# Designing a minibinder against GrpE

The target was protein GrpE from Neisseria meningitidis serogroup C.

Target sequence: MSEQTQQQNSEEAVENVEAVETVETVGNADGVQEQAAAEPAYEDLQARIAELEAQLKDEQLRALANEQNLRRRHQQEIADTHKFAGQKFAVEMLPVKDYLEMALLDQSGNFDALKMGVQMTLNELQKAFDATQIKEINPKAGDKLDPNIHQAMQAVASEQEPNTVVGVMKKGYTLSDRVLRPAMVTVAQKEA

Starting minibinder sequence: SLSESERARGMEFMLKMGKLKLQHAAEKLLREGGLSQDEFDRARRDAMDEMREVMGDEFTDEFERALDRELDEVEREFMGQ

Modelled complex:
Amino acid sequence: MSEQTQQQNSEEAVENVEAVETVETVGNADGVQEQAAAEPAYEDLQARIAELEAQLKDEQLRALANEQNLRRRHQQEIADTHKFAGQKFAVEMLPVKDYLEMALLDQSGNFDALKMGVQMTLNELQKAFDATQIKEINPKAGDKLDPNIHQAMQAVASEQEPNTVVGVMKKGYTLSDRVLRPAMVTVAQKEA
Amino acid sequence: SLSESERARGMEFMLKMGKLKLQHAAEKLLREGGLSQDEFDRARRDAMDEMREVMGDEFTDEFERALDRELDEVEREFMGQ
């Protein structure tokens, strides 16, 4: 009774672990499986269970270590991103600073040449804005007030439709989709 | 109106600005993965075109020749070394 029962249970358990001997082959090419007597078969199953439990624990420990390593790397990458987020803009601004310094050292006595130098400097600044996705908000007279990108600073009497832009007091700017500063505008109100 | 000395010094200032513009463009291209002759030639044309636009009537044939000599020096620095 016990030997036959244990041997059958051992084969079923081993078969389940080995992916069912006739049904499963648990990547275990060990031909030793069929030599077991009833008690050795039960001990073989216990040994296999213990091995699988140790493998599972080892995999869980490795997964935990891998997760901690990935988390540490991710945190470092985030820190580096914050530290260097402005690098592209800063690099684009280096020529602008060099031009301004050259202009301040100019001893030509030639205001027209200096003004041309200032214009070149402004052109380079605009290129830096273009290269870093900084765009101007500069509505035209008559444009409808958009509270997302405009800030009405003053209402003025005008023949324009109410809540349309009359003038721009200070240009606004966006960085990609984010408003850095709204355009500060005067808006039309109905004449009294 | 400007004296001859003031005009000559203004011309020299503008040559320095044009030369610096091409130097910056070449340095940027070099940092970004290397500087090919085609890229340099485009940067040089762009520098010349900007100087022409900014200076208007002050961009004389004399100035253009002087600027070309300055930009040749930049080309030797970045492409001929």

All structures and changes in binding described here were predicted by computation, and none was measured.

## The binder's helices and the target's helical face

Round 1 made the mutation F13M in the binder's first helix, and predicted binding was about unchanged. The phenylalanine had rested against target M102, A103, D106, A113 and L114, whereas methionine kept only D106 and A113. Binder M17 picked up target A103, which may have offset part of the loss. The starting sequence remained the best design so far.

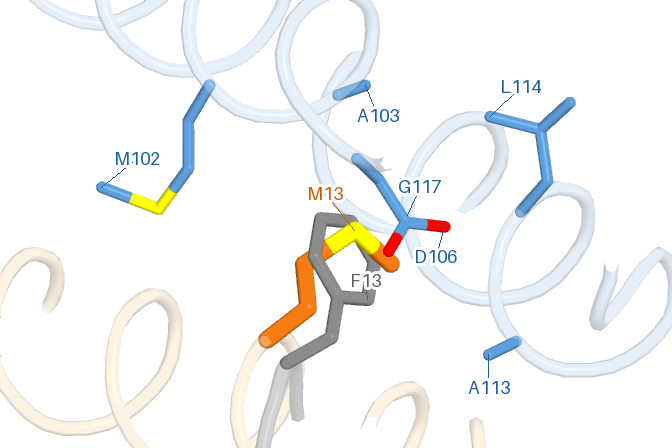
F13M near target M102, A103, D106, A113 and L114, with the old side chain in gray, the new one in orange and target residues in blue. These views use one predicted model apiece and draw its polar contacts as dashes; the description keeps to bonds found in a majority of the models.

In round 2, K16V in the same helix gave a slight predicted loss and was dropped. Both side chains touched target M102, but binder L20 lost its contact with target Y99. Valine branches close to the backbone and suits helices less well than lysine, so it may have disturbed the neighbouring packing.

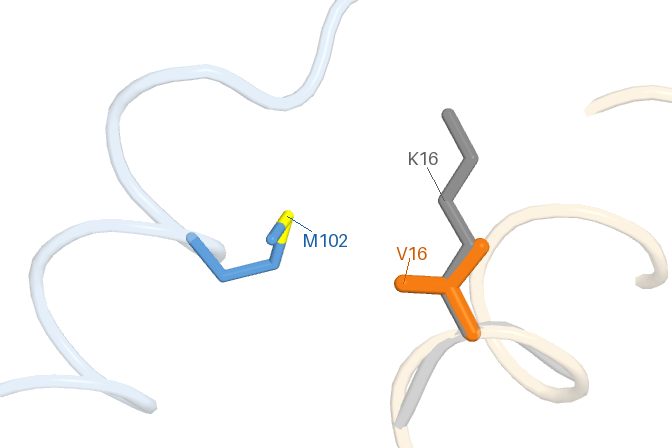
Binder mutation K16V beside target M102.

Round 3 combined E6S and H24K in the first helix with V54Y and M55V in the second, producing a poorer predicted binder that was set aside. Binder K24 formed a salt bridge with target D98 but lost histidine's contact with Y99. Binder Y54 gained a hydrogen bond to target N123 while leaving M116 and Q119, and binder V55 hardly reached M116. Thinner cover of that methionine was one plausible cost, although no single mutation could be blamed.

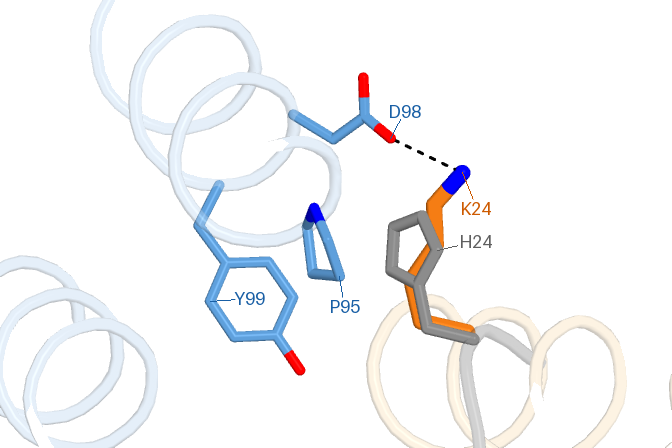
Binder mutation H24K with target P95, D98 and Y99.

## The loops at the interface rim

Round 4 placed E58Y in the loop after the binder's second helix, and the design was predicted to bind more tightly. Glutamate had touched only target M116. Tyrosine kept that contact, lay against target D112 and formed a hydrogen bond with it. The benefit could have come from these additions or from removing a negative charge near an aspartate. This became the best design so far.

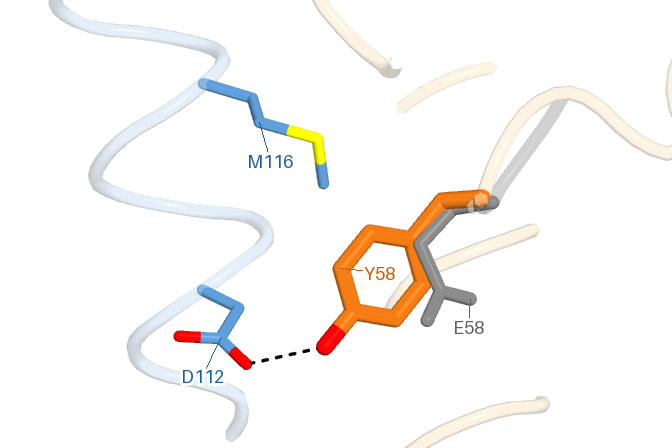
Binder mutation E58Y beside target D112 and M116.

Round 5 introduced L2S in the binder's opening loop, G10A and M14L in its first helix, and M51L in its second. Predicted binding stayed level, and none was kept. Binder S2 lost leucine's contact with target N110, while binder A10 came to rest against it. The new leucines preserved the methionines' contacts with target A113, M116 and M120, suggesting that another hydrophobic side chain could serve there.

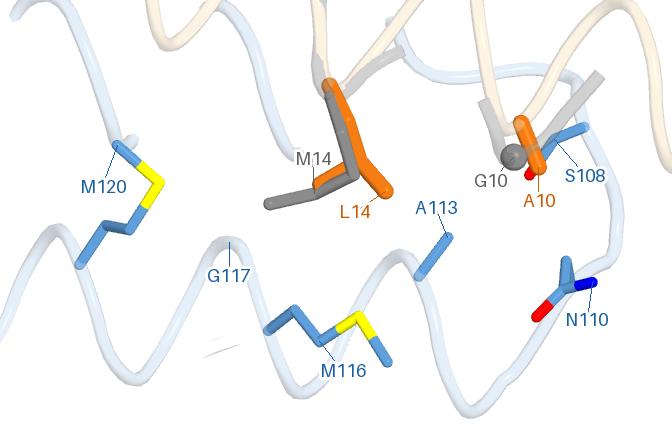
M14L and G10A near target S108, N110, A113 and M116.

In round 6, L2P, R9A, H24N and Y58Q together made no appreciable difference to the prediction and were not retained. In the first helix, A9 lost arginine's hydrogen bond to the backbone of target S108, and N24 kept a hydrogen bond to target D98 with less packing. In the loops, P2 only grazed target N110, and Q58 held target M116 but released D112. This hinted that the bond to D112 was dispensable, though the other mutations could have masked a cost.

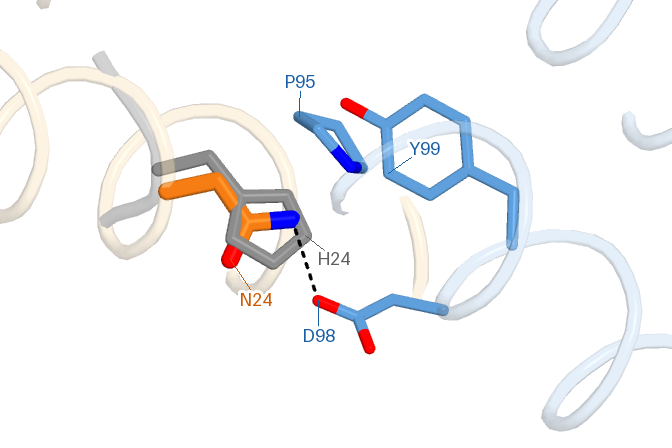
Binder mutation H24N with target P95, D98 and Y99.

## The middle and far end of the first helix

Round 7 tested M17F, midway along the binder's first helix, and gave a comparable predicted binder. Phenylalanine met the same target residues as methionine: Y99, M102, G117 and M120. Nearby, binder F13 traded target M102 for L114. This hydrophobic patch seemed to accommodate a ring without rewarding it, and methionine stayed.

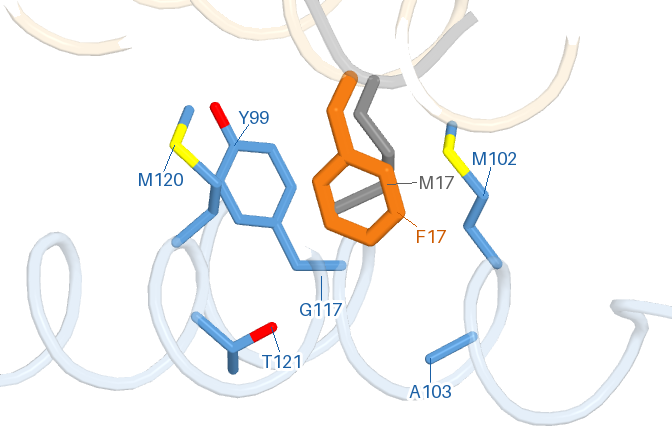
M17F among target Y99, M102, G117 and M120.

Round 8 reversed a charge one turn further along with K21E, which left predicted binding much the same. Lysine had touched target M120 and formed a salt bridge with E124, while sitting near the positive K127. Glutamate instead paired with target K127, sat near the negative E124 and made hydrogen bonds to Y99. With opposite target charges side by side, either residue probably met both attraction and repulsion. The mutation was not kept.

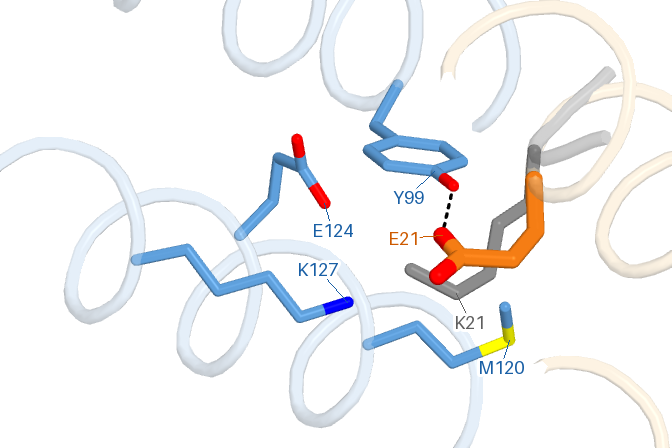
K21E beside target Y99, M120, E124 and K127.

In round 9, K28R near the far end of that helix brought neither a predicted gain nor a loss, so lysine remained. Its salt bridge to target E92 faded to a marginal contact with arginine. Meanwhile, binder R31 reached target V91 and binder E32 paired with target K88, possibly compensating.

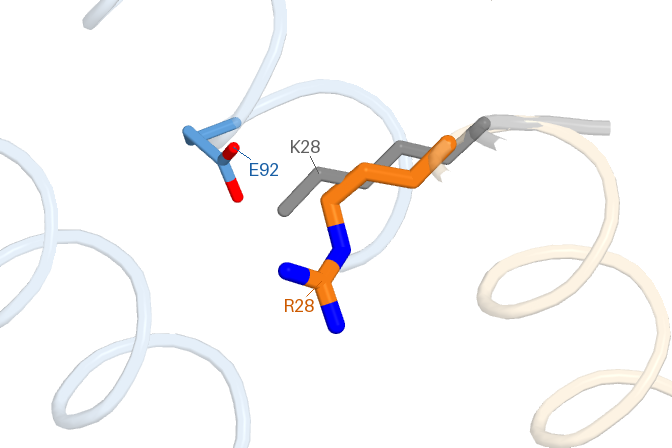
Binder mutation K28R beside target E92.

## The target's S108 loop and the adjoining helix

Round 10 made R9G early in the binder's first helix and yielded a better predicted binder. Arginine had leaned on target S108 and hydrogen-bonded to its backbone, whereas glycine only brushed target D106 and S108. The contacts did not explain the gain, especially as glycine usually destabilizes helices. Perhaps the target loop settled more easily with no side chain facing it. R9G joined E58Y in the best design so far.

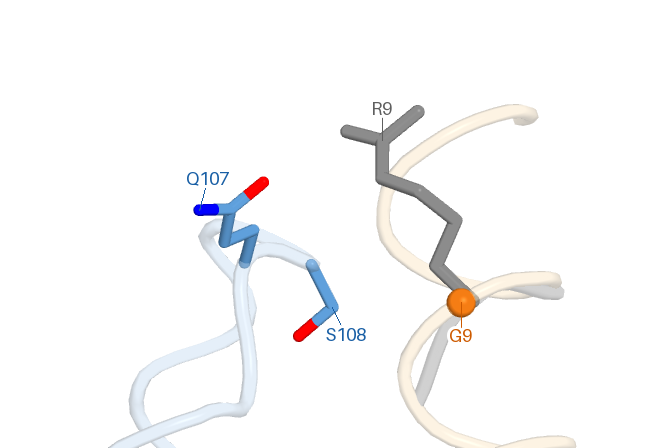
Binder mutation R9G with target Q107 and S108.

Round 11 tried E6Q near the start of the helix, with essentially no change in predicted binding. Glutamine kept the backbone hydrogen bond to target N110 and added packing and a hydrogen bond at target G109. Extra contacts alone thus did not ensure a gain, and the mutation was not adopted in this round.

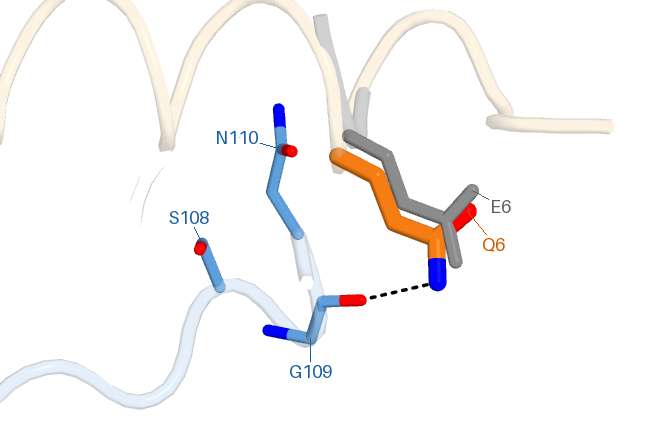
E6Q beside target S108, G109 and N110.

In round 12, the loop mutation Y58L was predicted to bind about as tightly as the best design so far, which kept its tyrosine. Leucine maintained the contact with target M116 but had none with D112. Together with the glutamine result, this suggested that the earlier gain owed more to removing glutamate than to tyrosine's hydrogen bond.

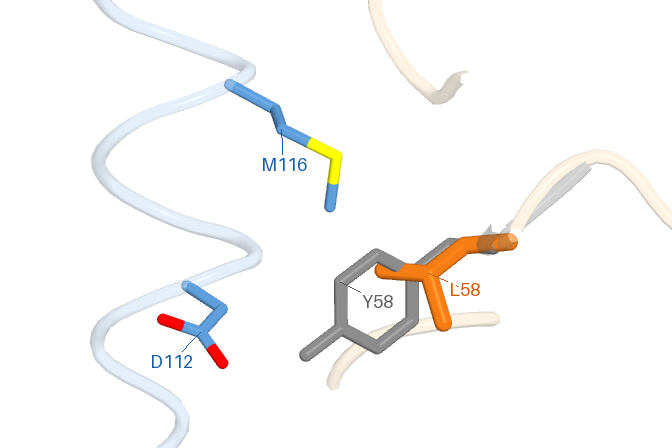
Binder mutation Y58L with target D112 and M116.

Round 13 tested E6S alone, and the prediction held steady. Serine preserved the backbone hydrogen bond to target N110, although binder L2 lost touch with that residue. The bond had now appeared with glutamate, glutamine and serine, so it seemed largely indifferent to the side chain. Serine was not carried forward.

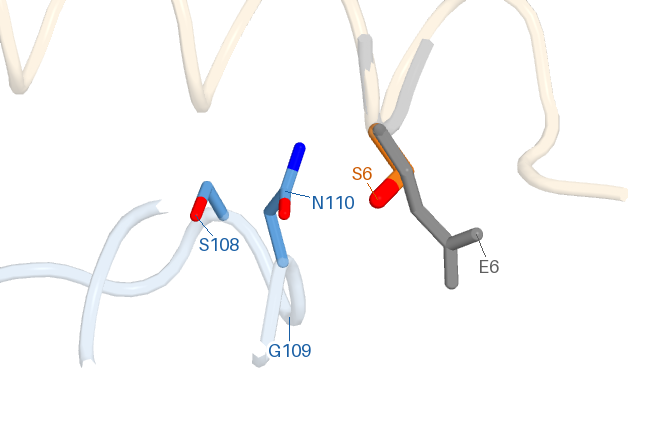
E6S near target S108, G109 and N110.

Round 14 shortened a first-helix side chain with M14V, giving an equivalent predicted binder that was not kept. Valine still reached target A113 and M116, as methionine and leucine had. Hydrophobic character apparently mattered more here than length.

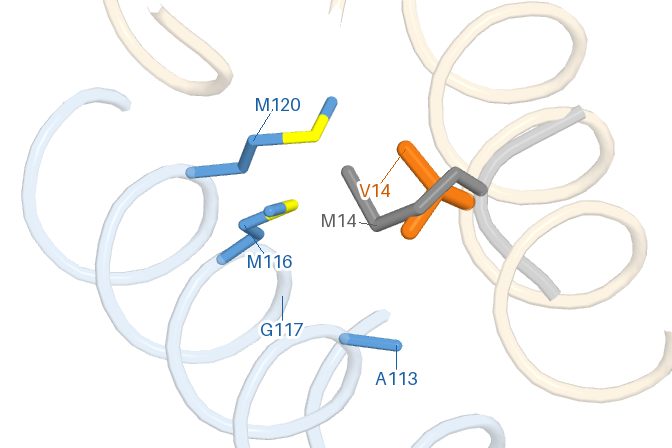
M14V among target A113, M116, G117 and M120.

Round 15 added a methyl group with G9A, and the design was predicted to bind more weakly. Alanine pressed against target S108, which glycine had scarcely reached, and binder F13 lost its contact with target G117. Even a small side chain here may have shifted how the helix sat on the target, consistent with glycine's advantage over arginine. Glycine stayed.

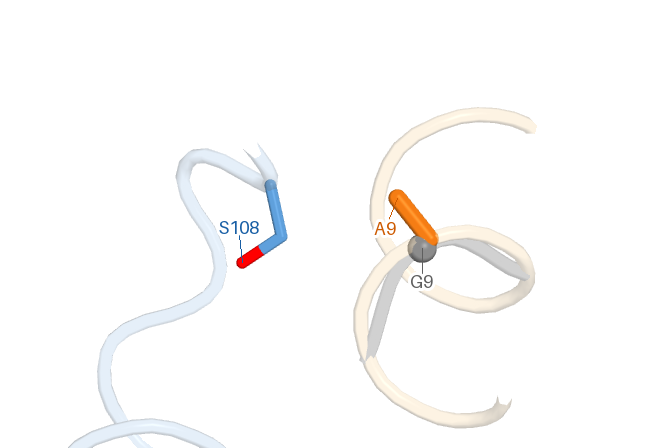
Binder mutation G9A beside target S108.

## The surface around target Y99 and M120

In round 16, K21L in the binder's first helix had little effect on predicted binding and was left out. Leucine gave up the salt bridge to target E124, avoided the like charge of K127, and nestled against Y99 and M120, with a backbone hydrogen bond to Y99. Positive, negative and hydrophobic residues had now all fared similarly at this position.

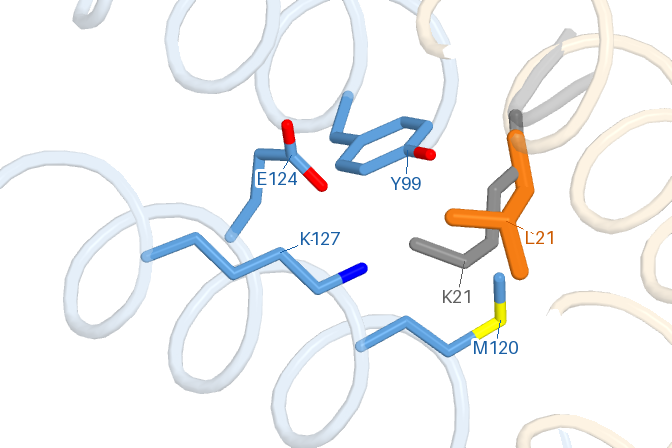
K21L with target Y99, M120, E124 and K127.

Round 17 combined R7K, K21A and H24N in the first helix with R69A in the third. Predicted binding was about the same, and the set was not adopted. Binder position 7 still only skimmed target N110, and position 69 had no lasting target contact. Binder A21 shed lysine's charge interactions, while N24 retained target P95 and the hydrogen bond to D98. The smaller side chains appeared to be tolerated.

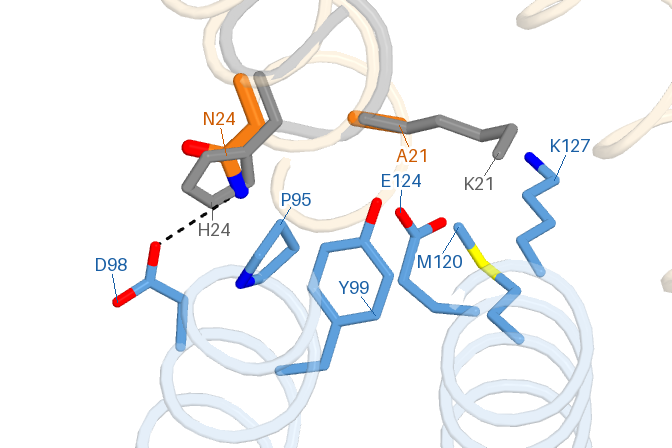
H24N and K21A near target P95, D98, Y99, M120 and E124.

Round 18 brought together E6Q, A8R, K21A and H24N, all in the first helix, for a slight predicted gain. Binder Q6 again added contacts with target G109, while R8, like the alanine before it, made no stable target contact. Binder A21 lay at the fringe of target Y99 and M120, and N24 kept only target P95. The contacts offered no clear explanation. Only A8R was previously untried, but it was not isolated and could not take the credit. All four mutations entered the best design so far.

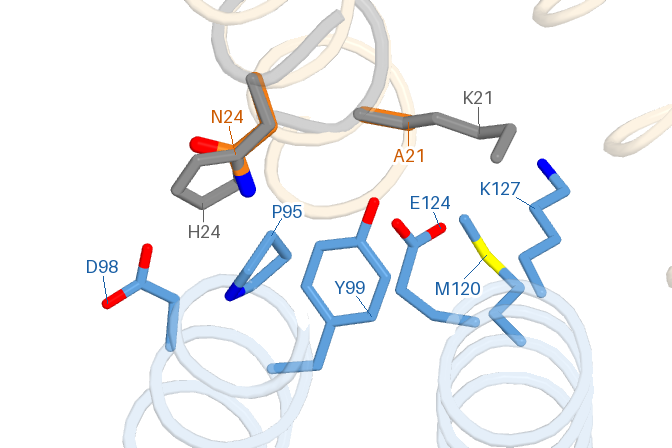
H24N and K21A with target P95, D98, Y99, M120 and K127.

Round 19 made G9N, M17W and N24K in the first helix and E50M in the second, causing a large predicted loss. Binder N9 put a side chain back against target S108, and the bulky W17 extended to target A103 as binder F13 lost target A103 and G117. Binder K24 left target P95 for Y99 and a salt bridge with D98. Binder M50 exchanged glutamate's polar bonds to target N123 and K127 for packing against M120 and N123. Crowding and lost polar pairing may both have contributed, but their effects could not be separated. The set was discarded.

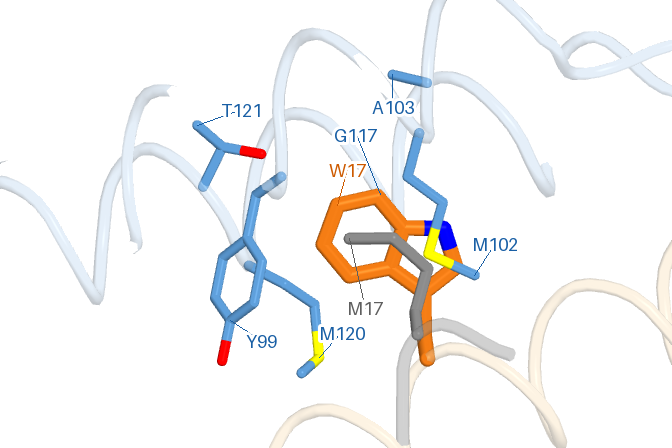
M17W among target Y99, M102, A103, G117 and M120.

## The whole interface

The best design overall came from round 18 and carried E6Q, A8R, R9G, K21A, H24N and E58Y. It was predicted to bind far more tightly than the starting design, with moderate confidence in the modelled interface.

Final sequence: SLSESQRRGGMEFMLKMGKLALQNAAEKLLREGGLSQDEFDRARRDAMDEMREVMGDYFTDEFERALDRELDEVEREFMGQ

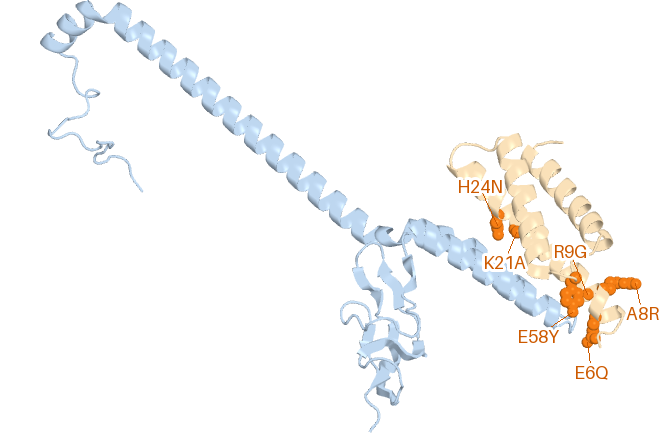
The final complex, with the target in pale blue, the binder in pale orange and side chains that differ from the start as orange spheres.

The predictions favored a hydrophobic core in which binder F13, M17 and L20 covered the target surface around Y99 and M102, while binder M14, M51, V54 and M55 covered that around M116 and M120. Moderate hydrophobic swaps at binder positions 13, 14 and 17 were tolerated. At the rim, binder E50 paired with target N123 and K127, and binder K28 with target E92, although neither pairing was shown to be essential. Binder positions 6 and 21 accepted varied chemistry.

The clearest predicted preferences were for glycine at binder position 9, facing target S108, and an uncharged residue such as tyrosine or leucine at position 58, against target M116. The predictions argued against a side chain at 9, glutamate at 58 and, mildly, valine at 16. Tryptophan at 17, lysine at 24, methionine at 50, tyrosine at 54 and valine at 55 warranted caution, though each appeared only in combination with other mutations.